The target is a bleomycin resistance protein from Actinomycetota.

Target sequence: MMRRAFPVIYTRDVERAVDFYAGLLGFEEQYRFPAHGEAGYVGLRRDQADLGIVHESSPQQMIGATMGDGPRFELFVYVDDVDASIESMRTAGVTVLRAADDMPWGERVASVSDPDGNPVTLAAPTAASLP

Starting antibody Fv, each chain numbered sequentially: VH: QVQLQESGAELVRPGASVKLSCKASGYTFTSATMNWVKQRPGQGLEWIGNIYPGDGETNYNQKFKDKATLTVDKSSNTAYIQLSSPTSEDSAVYYCTRGQNGRSYWGQGTTLTVSA VL: DIQLTQSPALMSASPGEKVTMTCSASSSVDLLYWYQQKPRSSPKPWIYLTSRLASGVPARFSGSGSGTSYSLTISSMEAEDAATYYCQQITGSLITFGGGTKLELK

A model of the two together, with the target as the first chain:
């Protein structure tokens, strides 16, 4: 039997998070609950990677969790063109945390903030590292 | 919530420079690009240009490059458009607009009338 | 510069009719938006990021497309939908608007 794991992001606003991950980063919505009206959570997929989006009240209610300070994780998303993606996202009002730069390991990377302040790094191979 | 408050209607004589303002609130002013849009009566929307308040970088529609100058005042969270040597063709509504994580927000518009 | 061509420039629809209007780009665009504007009013964000409805937009509206070809659809025309609709694109630092489609109630 096949088993899988995936991250679930806690958000202050489910639809704003979906704007970012589905609308700007190309994740595809798989399901939502409730199906009509304001969703409490949304399941997303990009290729074979699943990502869950849930309102932050859920972990507060289910396990008494207080939302944490600062990031302990980041999402790493490969894109076709880091510079083009960053520039269009900046024009659309996404906060850029780090401008595009070539890394010693052969990738060009840039970092943006999602609507809740979670860092997301966009990456692509540098031209020098392509076959 | 993002709010954009534009300055009030202006009536100017031809050739008298004019400066319109757009005060922003509800977000970090320096983290997002501010755009300006022109609409003449009964006509469509024309993008004039934008400015990134973080570093003052500007981009202009070539049509407006010699007409409009975009600036910001970070201390007051205000963006400005200055129109040089106004003519009757500059009579229009001027909007400021910006994004927030992919959504779009618009000011109420400022009507500029350039008298004959 | 990327040019946006909206078709048709003018159209009419009766209540209950399906309405489709298009926005064609001269080259591939990154982000696409639609605005509704009524006389003596500012443009209102209507559809953002191709297919996402702005707050308060009725569910009868939808947006679709990719690359150079985009559309706005009204599944069942209502009188309040009579307006001019503009598309807008973002690619890099630059923004372009389409010429608009005026939708009238027949």
């Amino acid at each position: 039997m096949m088993r899988r794991a995936f991250p679930v992001i806690y958000t202050r606003d489910v639809e704003r998070a979906v704007d970012f991950y589905a609308g700007l980063l190309g994740f595809e919505e798989q399901y939502r609950f409730p199906a009509h009206g304001e969703a409490g959570y949304v399941g997303l997929r990009r290729d074979q990677a699943d990502l869950g989006i849930v309102h932050e009240s859920s972990p507060q209610q289910m396990i008494g969790a207080t939302m944490g300070d600062g990031p302990r994780f980041e999402l790493f998303v490969y894109v076709d063109d880091v510079d083009a993606s960053i520039e269009s996202m900046r024009t659309a009002g996404v906060t850029v945390l780090r401008a595009a730069d070539d890394m010693p390991w052969g990738e060009r990377v840039a970092s943006v903030s999602d609507p809740d302040g979670n860092p997301v790094t966009l990456a692509a191979p540098t031209a020098a590292s392509l076959p | 919530q993002v709010q954009l408050q534009e300055s009030g209607a202006e009536l100017v004589r031809p050739g008298a420079s004019v400066k319109l303002s757009c005060k922003a609130s509800g977000y970090t002013f320096t983290s997002a690009t501010m755009n300006w849009v022109k609409q003449r009566p009964g006509q469509g929307l024309e993008w004039i240009g934008n400015i990134y308040p973080g570093d003052g970088e500007t981009n202009y529609n070539q049509k407006f490059k010699d007409k409009a100058t975009l600036t910001v005042d970070k201390s007051s969270n205000t963006a400005y458009i200055q129109l040089s040597s106004p003519t009757s063709e500059d009579s229009a509504v001027y909007y400021c607009t910006r994004g927030q994580n992919g959504r779009s927000y618009w000011g109420q518009g400022t009507t500029l009338t350039v008298s004959a | 510069d990327i040019q946006l061509t909206q078709s048709p420039a003018l159209m009419s629809a009766s209540p209950g009719e399906k309405v489709t209007m298009t926005c064609s780009a001269s080259s591939s665009v990154d982000l696409l938006y639609w605005y509704q504007q009524k006389p003596r009013s500012s443009p209102k964000p209507w559809i953002y990021l191709t297919s996402r409805l702005a707050s308060g937009v009725p569910a009868r509206f939808s947006g679709s497309g990719s690359g150079t070809s985009y559309s706005l659809t009204i599944s069942s025309m209502e009188a309040e939908d009579a307006a001019t609709y503009y598309c807008q694109q973002i690619t890099g630092s630059l923004i372009t608007f389409g010429g608009g489609t005026k939708l009238e109630l027949k």

Both the structures and the effects on binding described here were computed with a structure prediction model; none was measured in the laboratory.

## Heavy-chain A32Q

The first candidate carried one replacement, A32Q, in CDR-H1 of the heavy chain. Its predicted affinity was essentially unchanged, and the parent was kept. Ala32 had only brushed against target Gly93. In the model, Gln32 lay closer to that glycine and its side chain hydrogen-bonded to the glycine's backbone. The added polar contact probably contributed little at this edge of the interface.

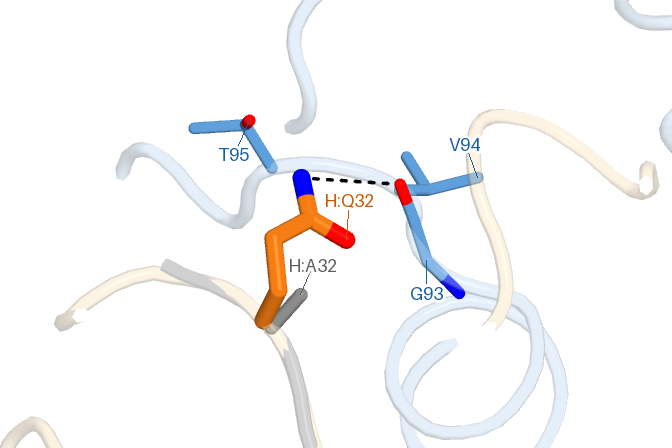
Heavy-chain A32Q near target residues Gly93, Val94 and Thr95, with the old side chain in gray, the new one in orange and the target's residues in blue. Dashes in these pictures mark polar contacts in a single prediction; some don't hold up in repeat predictions, and the text doesn't count them.

## Heavy-chain G102D with light-chain L31P and Y48R

This candidate combined G102D in CDR-H3 of the heavy chain with L31P in CDR-L1 and Y48R in the framework of the light chain. It was a far poorer predicted binder, so the parent stayed in place. In the parent, the backbone of heavy-chain Gly102 hydrogen-bonded to that of target Ala92, light-chain Leu31 rested on Leu24, and light-chain Tyr48 hydrogen-bonded to Asp19. The model found no dependable placement for the new residues, so no contacts explain the loss, and it cannot be assigned to any one replacement.

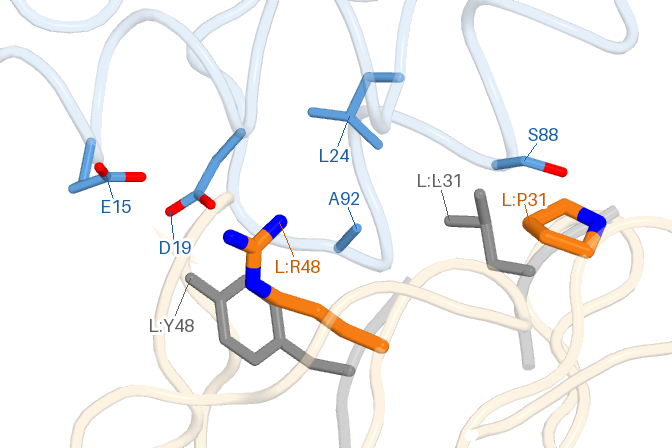
Light-chain L31P and Y48R laid onto the parent's pose, near target residues Glu15, Asp19, Leu24, Ser88 and Ala92.

## Heavy-chain G99L

G99L, in CDR-H3 of the heavy chain, was tested alone. Predicted binding was stronger, and this candidate became the new parent. Gly99 had made only marginal contact with target Ala92 and Gly93, whereas Leu99 sat firmly against Ala92. Elsewhere, the side chains of heavy-chain Thr33 and Tyr52 gained hydrogen bonds to the backbones of Thr91 and Arg90, while heavy-chain Asn101 lost its contact with Pro115. The gain probably owed something to the nonpolar surface that leucine offered the alanine.

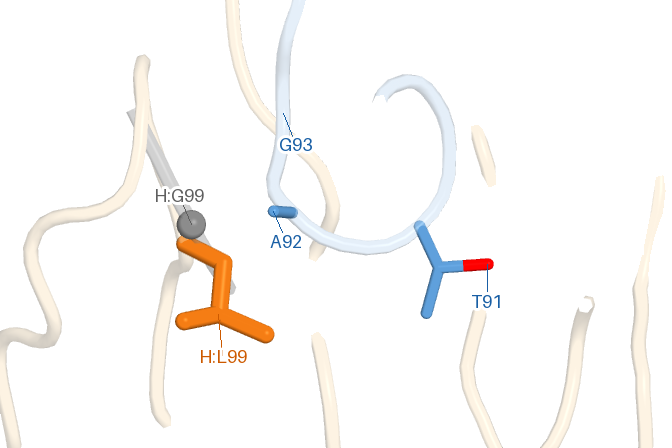
Heavy-chain G99L near target residues Thr91, Ala92 and Gly93.

## Heavy-chain T33Y, G56D and Q100E

Three heavy-chain replacements were made together: T33Y in CDR-H1, G56D in CDR-H2 and Q100E in CDR-H3. Predicted affinity was about level with the parent, which was retained. Tyr33 gave up threonine's hydrogen bond to the backbone of target Thr91 but lay against Arg90 and Thr91. Glu100 formed a salt bridge with Arg16, where Gln100 had only grazed Ala92 and Gly93. Asp56, like the glycine before it, had no steady contact. Heavy-chain Asn101 gained a hydrogen bond to the backbone of Arg16, but heavy-chain Tyr52 and light-chain Arg52 lost theirs to the backbones of Arg90 and Glu15. These gains and losses may have offset one another.

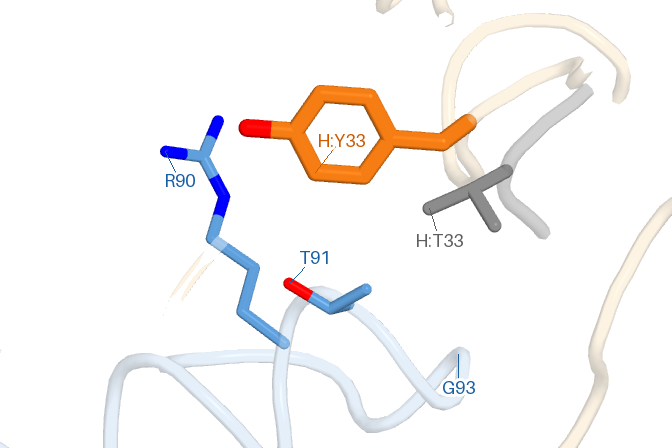
Heavy-chain T33Y near target residues Arg90, Thr91 and Gly93.

## Heavy-chain A32Q with light-chain L31F and L94R

Here A32Q in CDR-H1 of the heavy chain returned, joined by L31F in CDR-L1 and L94R in CDR-L3 of the light chain. The set was predicted to stabilize the complex, and it was carried forward as the parent. Light-chain Leu31 had touched only target Leu24; Phe31 reached Leu24, Ser88, Met89 and Ala92. Gln32 merely skimmed Gly93, and Arg94 had no steady contact. Heavy-chain Thr33 and Tyr52 lost their hydrogen bonds to the target backbone. The broader nonpolar contact of Phe31 is a plausible source of the gain, though the three replacements were not separated.

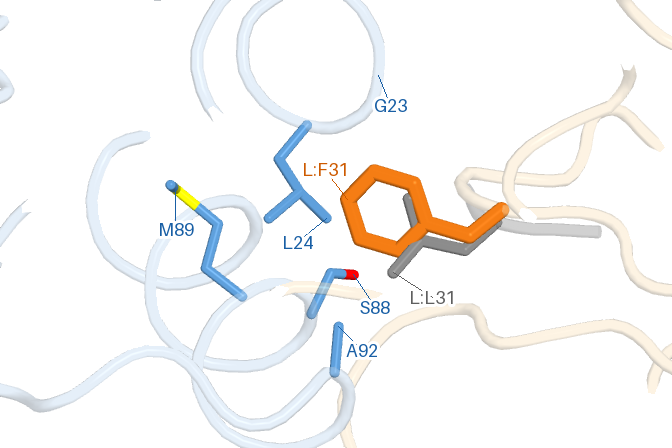
Light-chain L31F near target residues Gly23, Leu24, Ser88, Met89 and Ala92.

## Heavy-chain T33Y

T33Y, in CDR-H1 of the heavy chain, was now tried by itself. The candidate was predicted to bind about as well as the parent, which remained unchanged. Thr33 had made slight contact with target Arg90 and Thr91; Tyr33 lay against both and hydrogen-bonded to Arg90. In exchange, light-chain Ile95 lost its contact with Thr91, which may have cancelled part of the benefit.

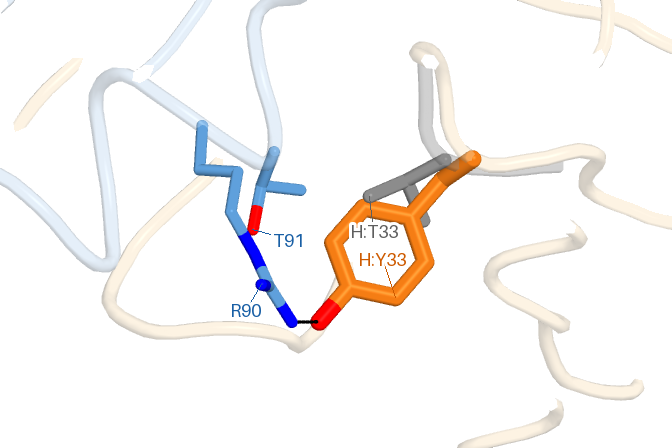
Heavy-chain T33Y near target residues Arg90 and Thr91.

## Light-chain G92S

The single replacement G92S fell in CDR-L3 of the light chain. It was predicted to destabilize the complex severely, and the parent was kept. Gly92 had used its backbone to hydrogen-bond with target Ser88 and Thr91. No reliable position could be modelled for Ser92, so its contacts are unknown. One possible reason is size: even a small side chain may be too much where the binder's backbone lies this close to the target.

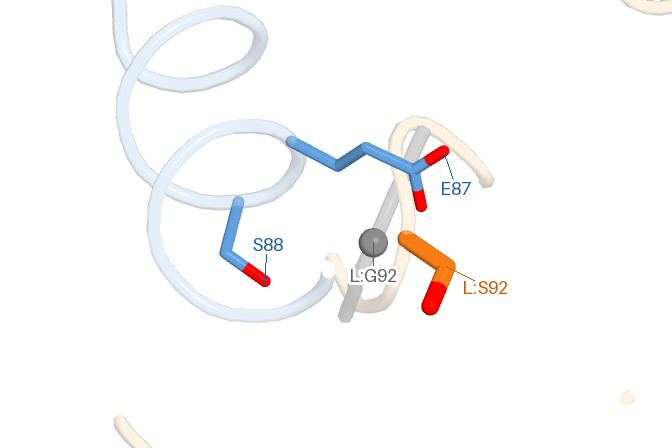
Light-chain G92S laid onto the parent's pose, near target residues Glu87 and Ser88.

## Heavy-chain E57I

E57I replaced a charged residue in CDR-H2 of the heavy chain with a nonpolar one. Predicted binding was weaker, and the replacement was not adopted. Glu57 had formed a salt bridge with target Arg90, while Ile57 had no steady contact with the target. Heavy-chain Gln32 gained contact with Gly93 and a hydrogen bond to its backbone, but this did not make up the difference. The loss probably reflects the missing negative charge opposite the arginine.

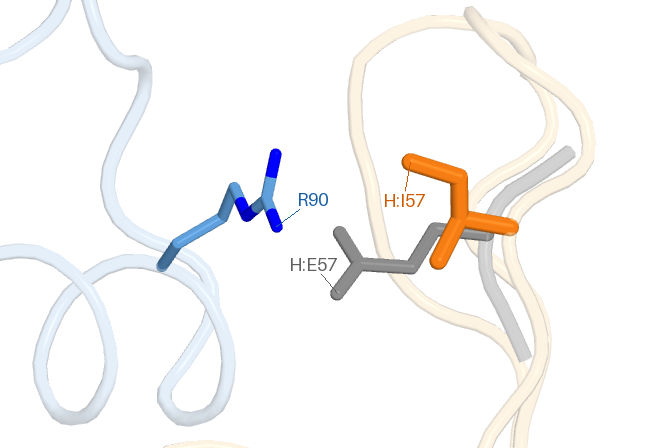
Heavy-chain E57I near target residue Arg90.

## Heavy-chain Q100L, N101F and R103F

All three replacements, Q100L, N101F and R103F, lay in CDR-H3 of the heavy chain. Predicted affinity was far lower, and the parent stood. Phe101 spread over target residues Arg16, Asp19, Phe20, Leu24, Gly93, Val94 and Pro115, and kept a backbone hydrogen bond to Ala92 but not to Gly93. Leu100 made only marginal contact. Phe103 still lay against Arg16 but lost arginine's salt bridge with Asp19. The backbone hydrogen bond between heavy-chain Gly102 and Ala92 also disappeared, as did light-chain Arg52's contact with Val18. Greater nonpolar contact evidently did not compensate for the lost polar and charged interactions, though the replacements cannot be judged separately.

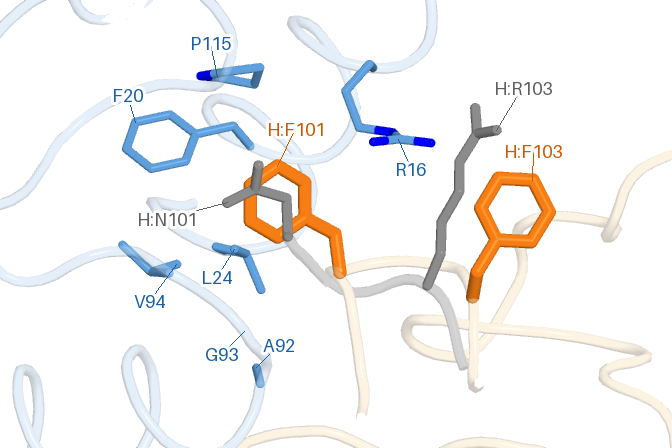
Heavy-chain N101F and R103F near target residues Arg16, Phe20, Leu24, Ala92, Gly93, Val94 and Pro115.

## Heavy-chain Q32L, Y52K and N101E

This heavy-chain candidate combined Q32L in CDR-H1, Y52K in CDR-H2 and N101E in CDR-H3. It was a much poorer predicted binder, and the parent was retained. Gln32 had grazed target Gly93, Tyr52 had lain against Arg90, and the backbone of Asn101 had hydrogen-bonded to those of Ala92 and Gly93. The model could not place the replacements with confidence. Lys52 would have set a positive charge near Arg90, which may have contributed, but the shares of the three are unresolved.

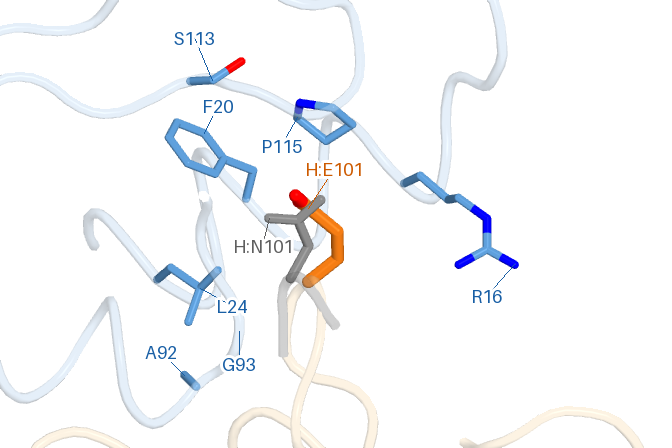
Heavy-chain N101E laid onto the parent's pose, near target residues Arg16, Phe20, Leu24, Ala92, Gly93, Ser113 and Pro115.

## Heavy-chain Y52I and D55K with light-chain D30K

Y52I and D55K changed CDR-H2 of the heavy chain, and D30K changed CDR-L1 of the light chain. Together they were predicted to weaken binding drastically, so none was carried forward. Heavy-chain Tyr52 had rested on target Arg90, with Asp55 just within reach of the same arginine, and light-chain Asp30 had hydrogen-bonded to Ser88. The new side chains had no trustworthy modelled position. Swapping an acidic residue for lysine near Arg90 was probably unfavorable, but the effect cannot be divided among the three.

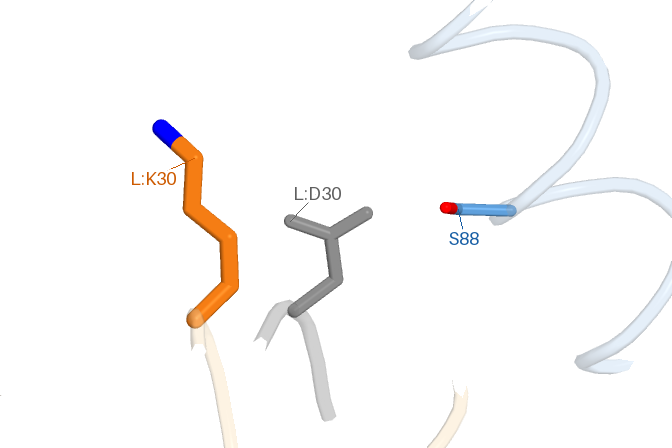
Light-chain D30K laid onto the parent's pose, near target residue Ser88.

## Light-chain F31Y, Y48F and L49N

Three light-chain positions changed at once: F31Y in CDR-L1, Y48F in the framework and L49N in CDR-L2. The candidate's predicted affinity dropped sharply, and the parent was kept. Tyr31 preserved the contacts of Phe31 and added a hydrogen bond to the backbone of target Leu24. Phe48 still touched Asp19 but lost tyrosine's hydrogen bond to it. Asn49 kept only Gly23, where Leu49 had also covered Asp19 and Leu24. Heavy-chain Gln32 gained contact with Gly93 and a hydrogen bond to its backbone. The losses at positions 48 and 49 may have mattered most, although the contacts hardly account for so large a drop.

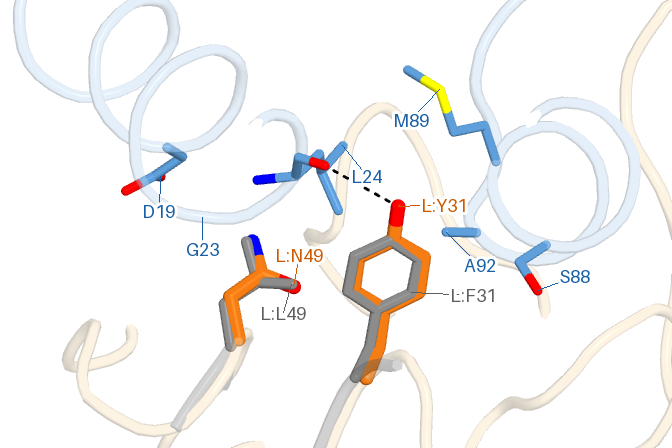
Light-chain F31Y and L49N near target residues Asp19, Gly23, Leu24, Ser88, Met89 and Ala92.

## Light-chain S93T

S93T was a small, conservative replacement in CDR-L3 of the light chain. Predicted binding was practically the same, and the parent did not change. Ser93 had made slight contact with target Glu87 and Thr91; Thr93 settled more closely against Glu87. The two side chains are similar in size and polarity, which fits the small effect.

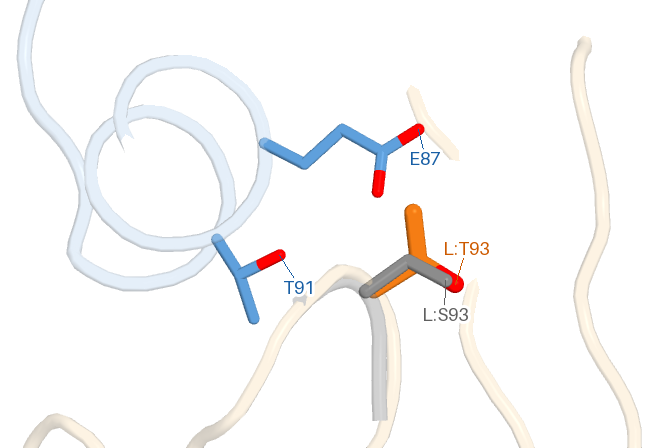
Light-chain S93T near target residues Glu87 and Thr91.

## Heavy-chain T33Y and Q100E with light-chain L32F

T33Y in CDR-H1 and Q100E in CDR-H3 of the heavy chain were joined by L32F in CDR-L1 of the light chain. The candidate was a better predicted binder and became the parent. Tyr33 hydrogen-bonded to target Glu87 and lay against Arg90 and Thr91. Glu100 made only slight contact with Ala92 and Gly93, and Phe32 had no steady contact, as with Leu32 before it. Heavy-chain Asp55 gained a salt bridge with Arg90, and light-chain Ser93 moved against Glu87. T33Y alone had made no clear difference in the same parent, so the gain seems to have needed at least one of the other replacements; the contacts do not show which.

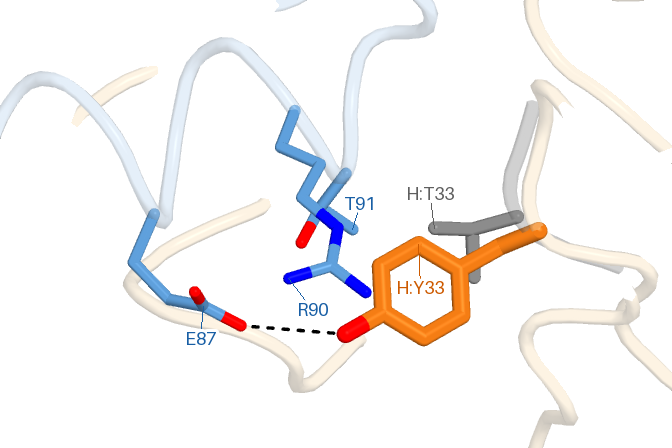
Heavy-chain T33Y near target residues Glu87, Arg90 and Thr91.

## Heavy-chain L99Q with light-chain T91L and S93K

This candidate paired L99Q in CDR-H3 of the heavy chain with T91L and S93K in CDR-L3 of the light chain. Its predicted affinity was comparable to that of the parent, which was retained. Gln99 still lay against target Ala92, Leu91 had the same faint contact with Ser88 as Thr91, and Lys93 remained against Glu87. Light-chain Ile90 gained contact with Ser88. The largely preserved contacts fit the unchanged prediction, although opposing effects could be hidden within the set.

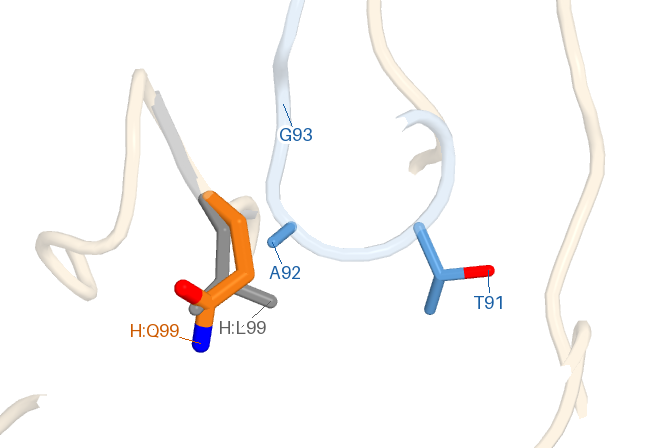
Heavy-chain L99Q near target residues Thr91, Ala92 and Gly93.

## Heavy-chain L99R and N101P with light-chain I90P

L99R and N101P altered CDR-H3 of the heavy chain, while I90P altered CDR-L3 of the light chain. Predicted binding was far weaker, and the parent was left as it was. Leu99 had lain against target Ala92, the backbone of Asn101 had hydrogen-bonded to those of Ala92 and Gly93, and light-chain Ile90 had touched Thr91 and Ala92. None of the replacements could be modelled in a dependable position. Proline's limited capacity for backbone hydrogen bonding may have been harmful at position 101, but the three effects remain entangled.

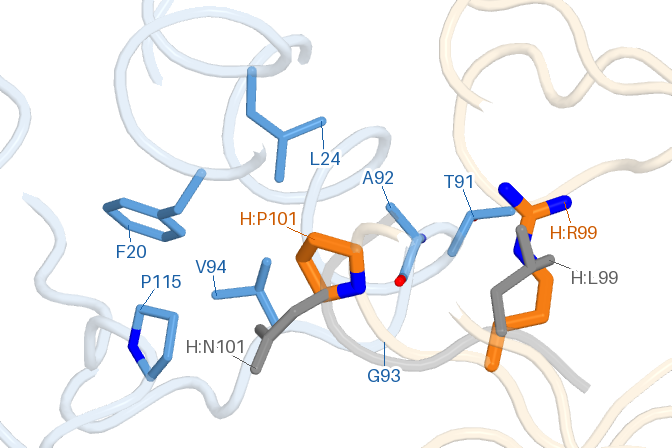
Heavy-chain N101P and L99R laid out near target residues Phe20, Leu24, Thr91, Ala92, Gly93, Val94 and Pro115.

## The resulting design and what the target favors

The best design overall was the candidate that joined heavy-chain T33Y and Q100E with light-chain L32F. With the earlier G99L, A32Q, L31F and L94R, it was predicted to bind far more strongly than the starting antibody.

Final design: VH: QVQLQESGAELVRPGASVKLSCKASGYTFTSQYMNWVKQRPGQGLEWIGNIYPGDGETNYNQKFKDKATLTVDKSSNTAYIQLSSPTSEDSAVYYCTRLENGRSYWGQGTTLTVSA VL: DIQLTQSPALMSASPGEKVTMTCSASSSVDFFYWYQQKPRSSPKPWIYLTSRLASGVPARFSGSGSGTSYSLTISSMEAEDAATYYCQQITGSRITFGGGTKLELK

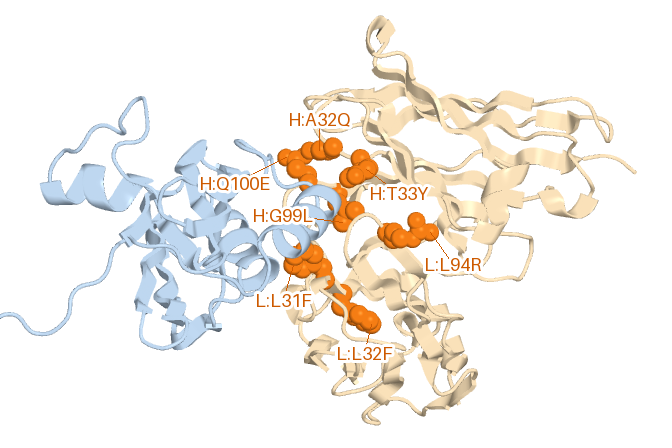
The whole final complex, with the target in pale blue, the binder in pale orange and the side chains that differ from the start as orange spheres.

The predictions favored a binder that met the target's Glu87 to Gly93 stretch with close backbone pairing, and its charged residues with opposite charges. Heavy-chain Asn101 and Gly102 and light-chain Gly92 supplied the backbone hydrogen bonds. Light-chain Gly92 is best left as glycine, since serine alone was very damaging; replacements at the two heavy-chain positions failed only in combinations, so caution there is sensible but less certain.

Opposite target Arg90, an acidic residue at heavy-chain position 57 was clearly favored. Keeping Tyr52 and Asp55 nearby, and avoiding lysine there, is a more tentative lesson. Heavy-chain Arg103 and light-chain Arg52 met the acidic residues Asp19 and Glu15; the first was changed only within a failed set, and the second was never tested.

Next to Ala92, leucine at heavy-chain position 99 improved on glycine, and glutamine appeared tolerable. Light-chain position 31 appeared to suit a broad aromatic side chain, while Tyr48 and Leu49 are prudently retained. Heavy-chain position 33 accepted threonine or tyrosine, and light-chain position 93 accepted serine or threonine, so neither seems a strong lever by itself.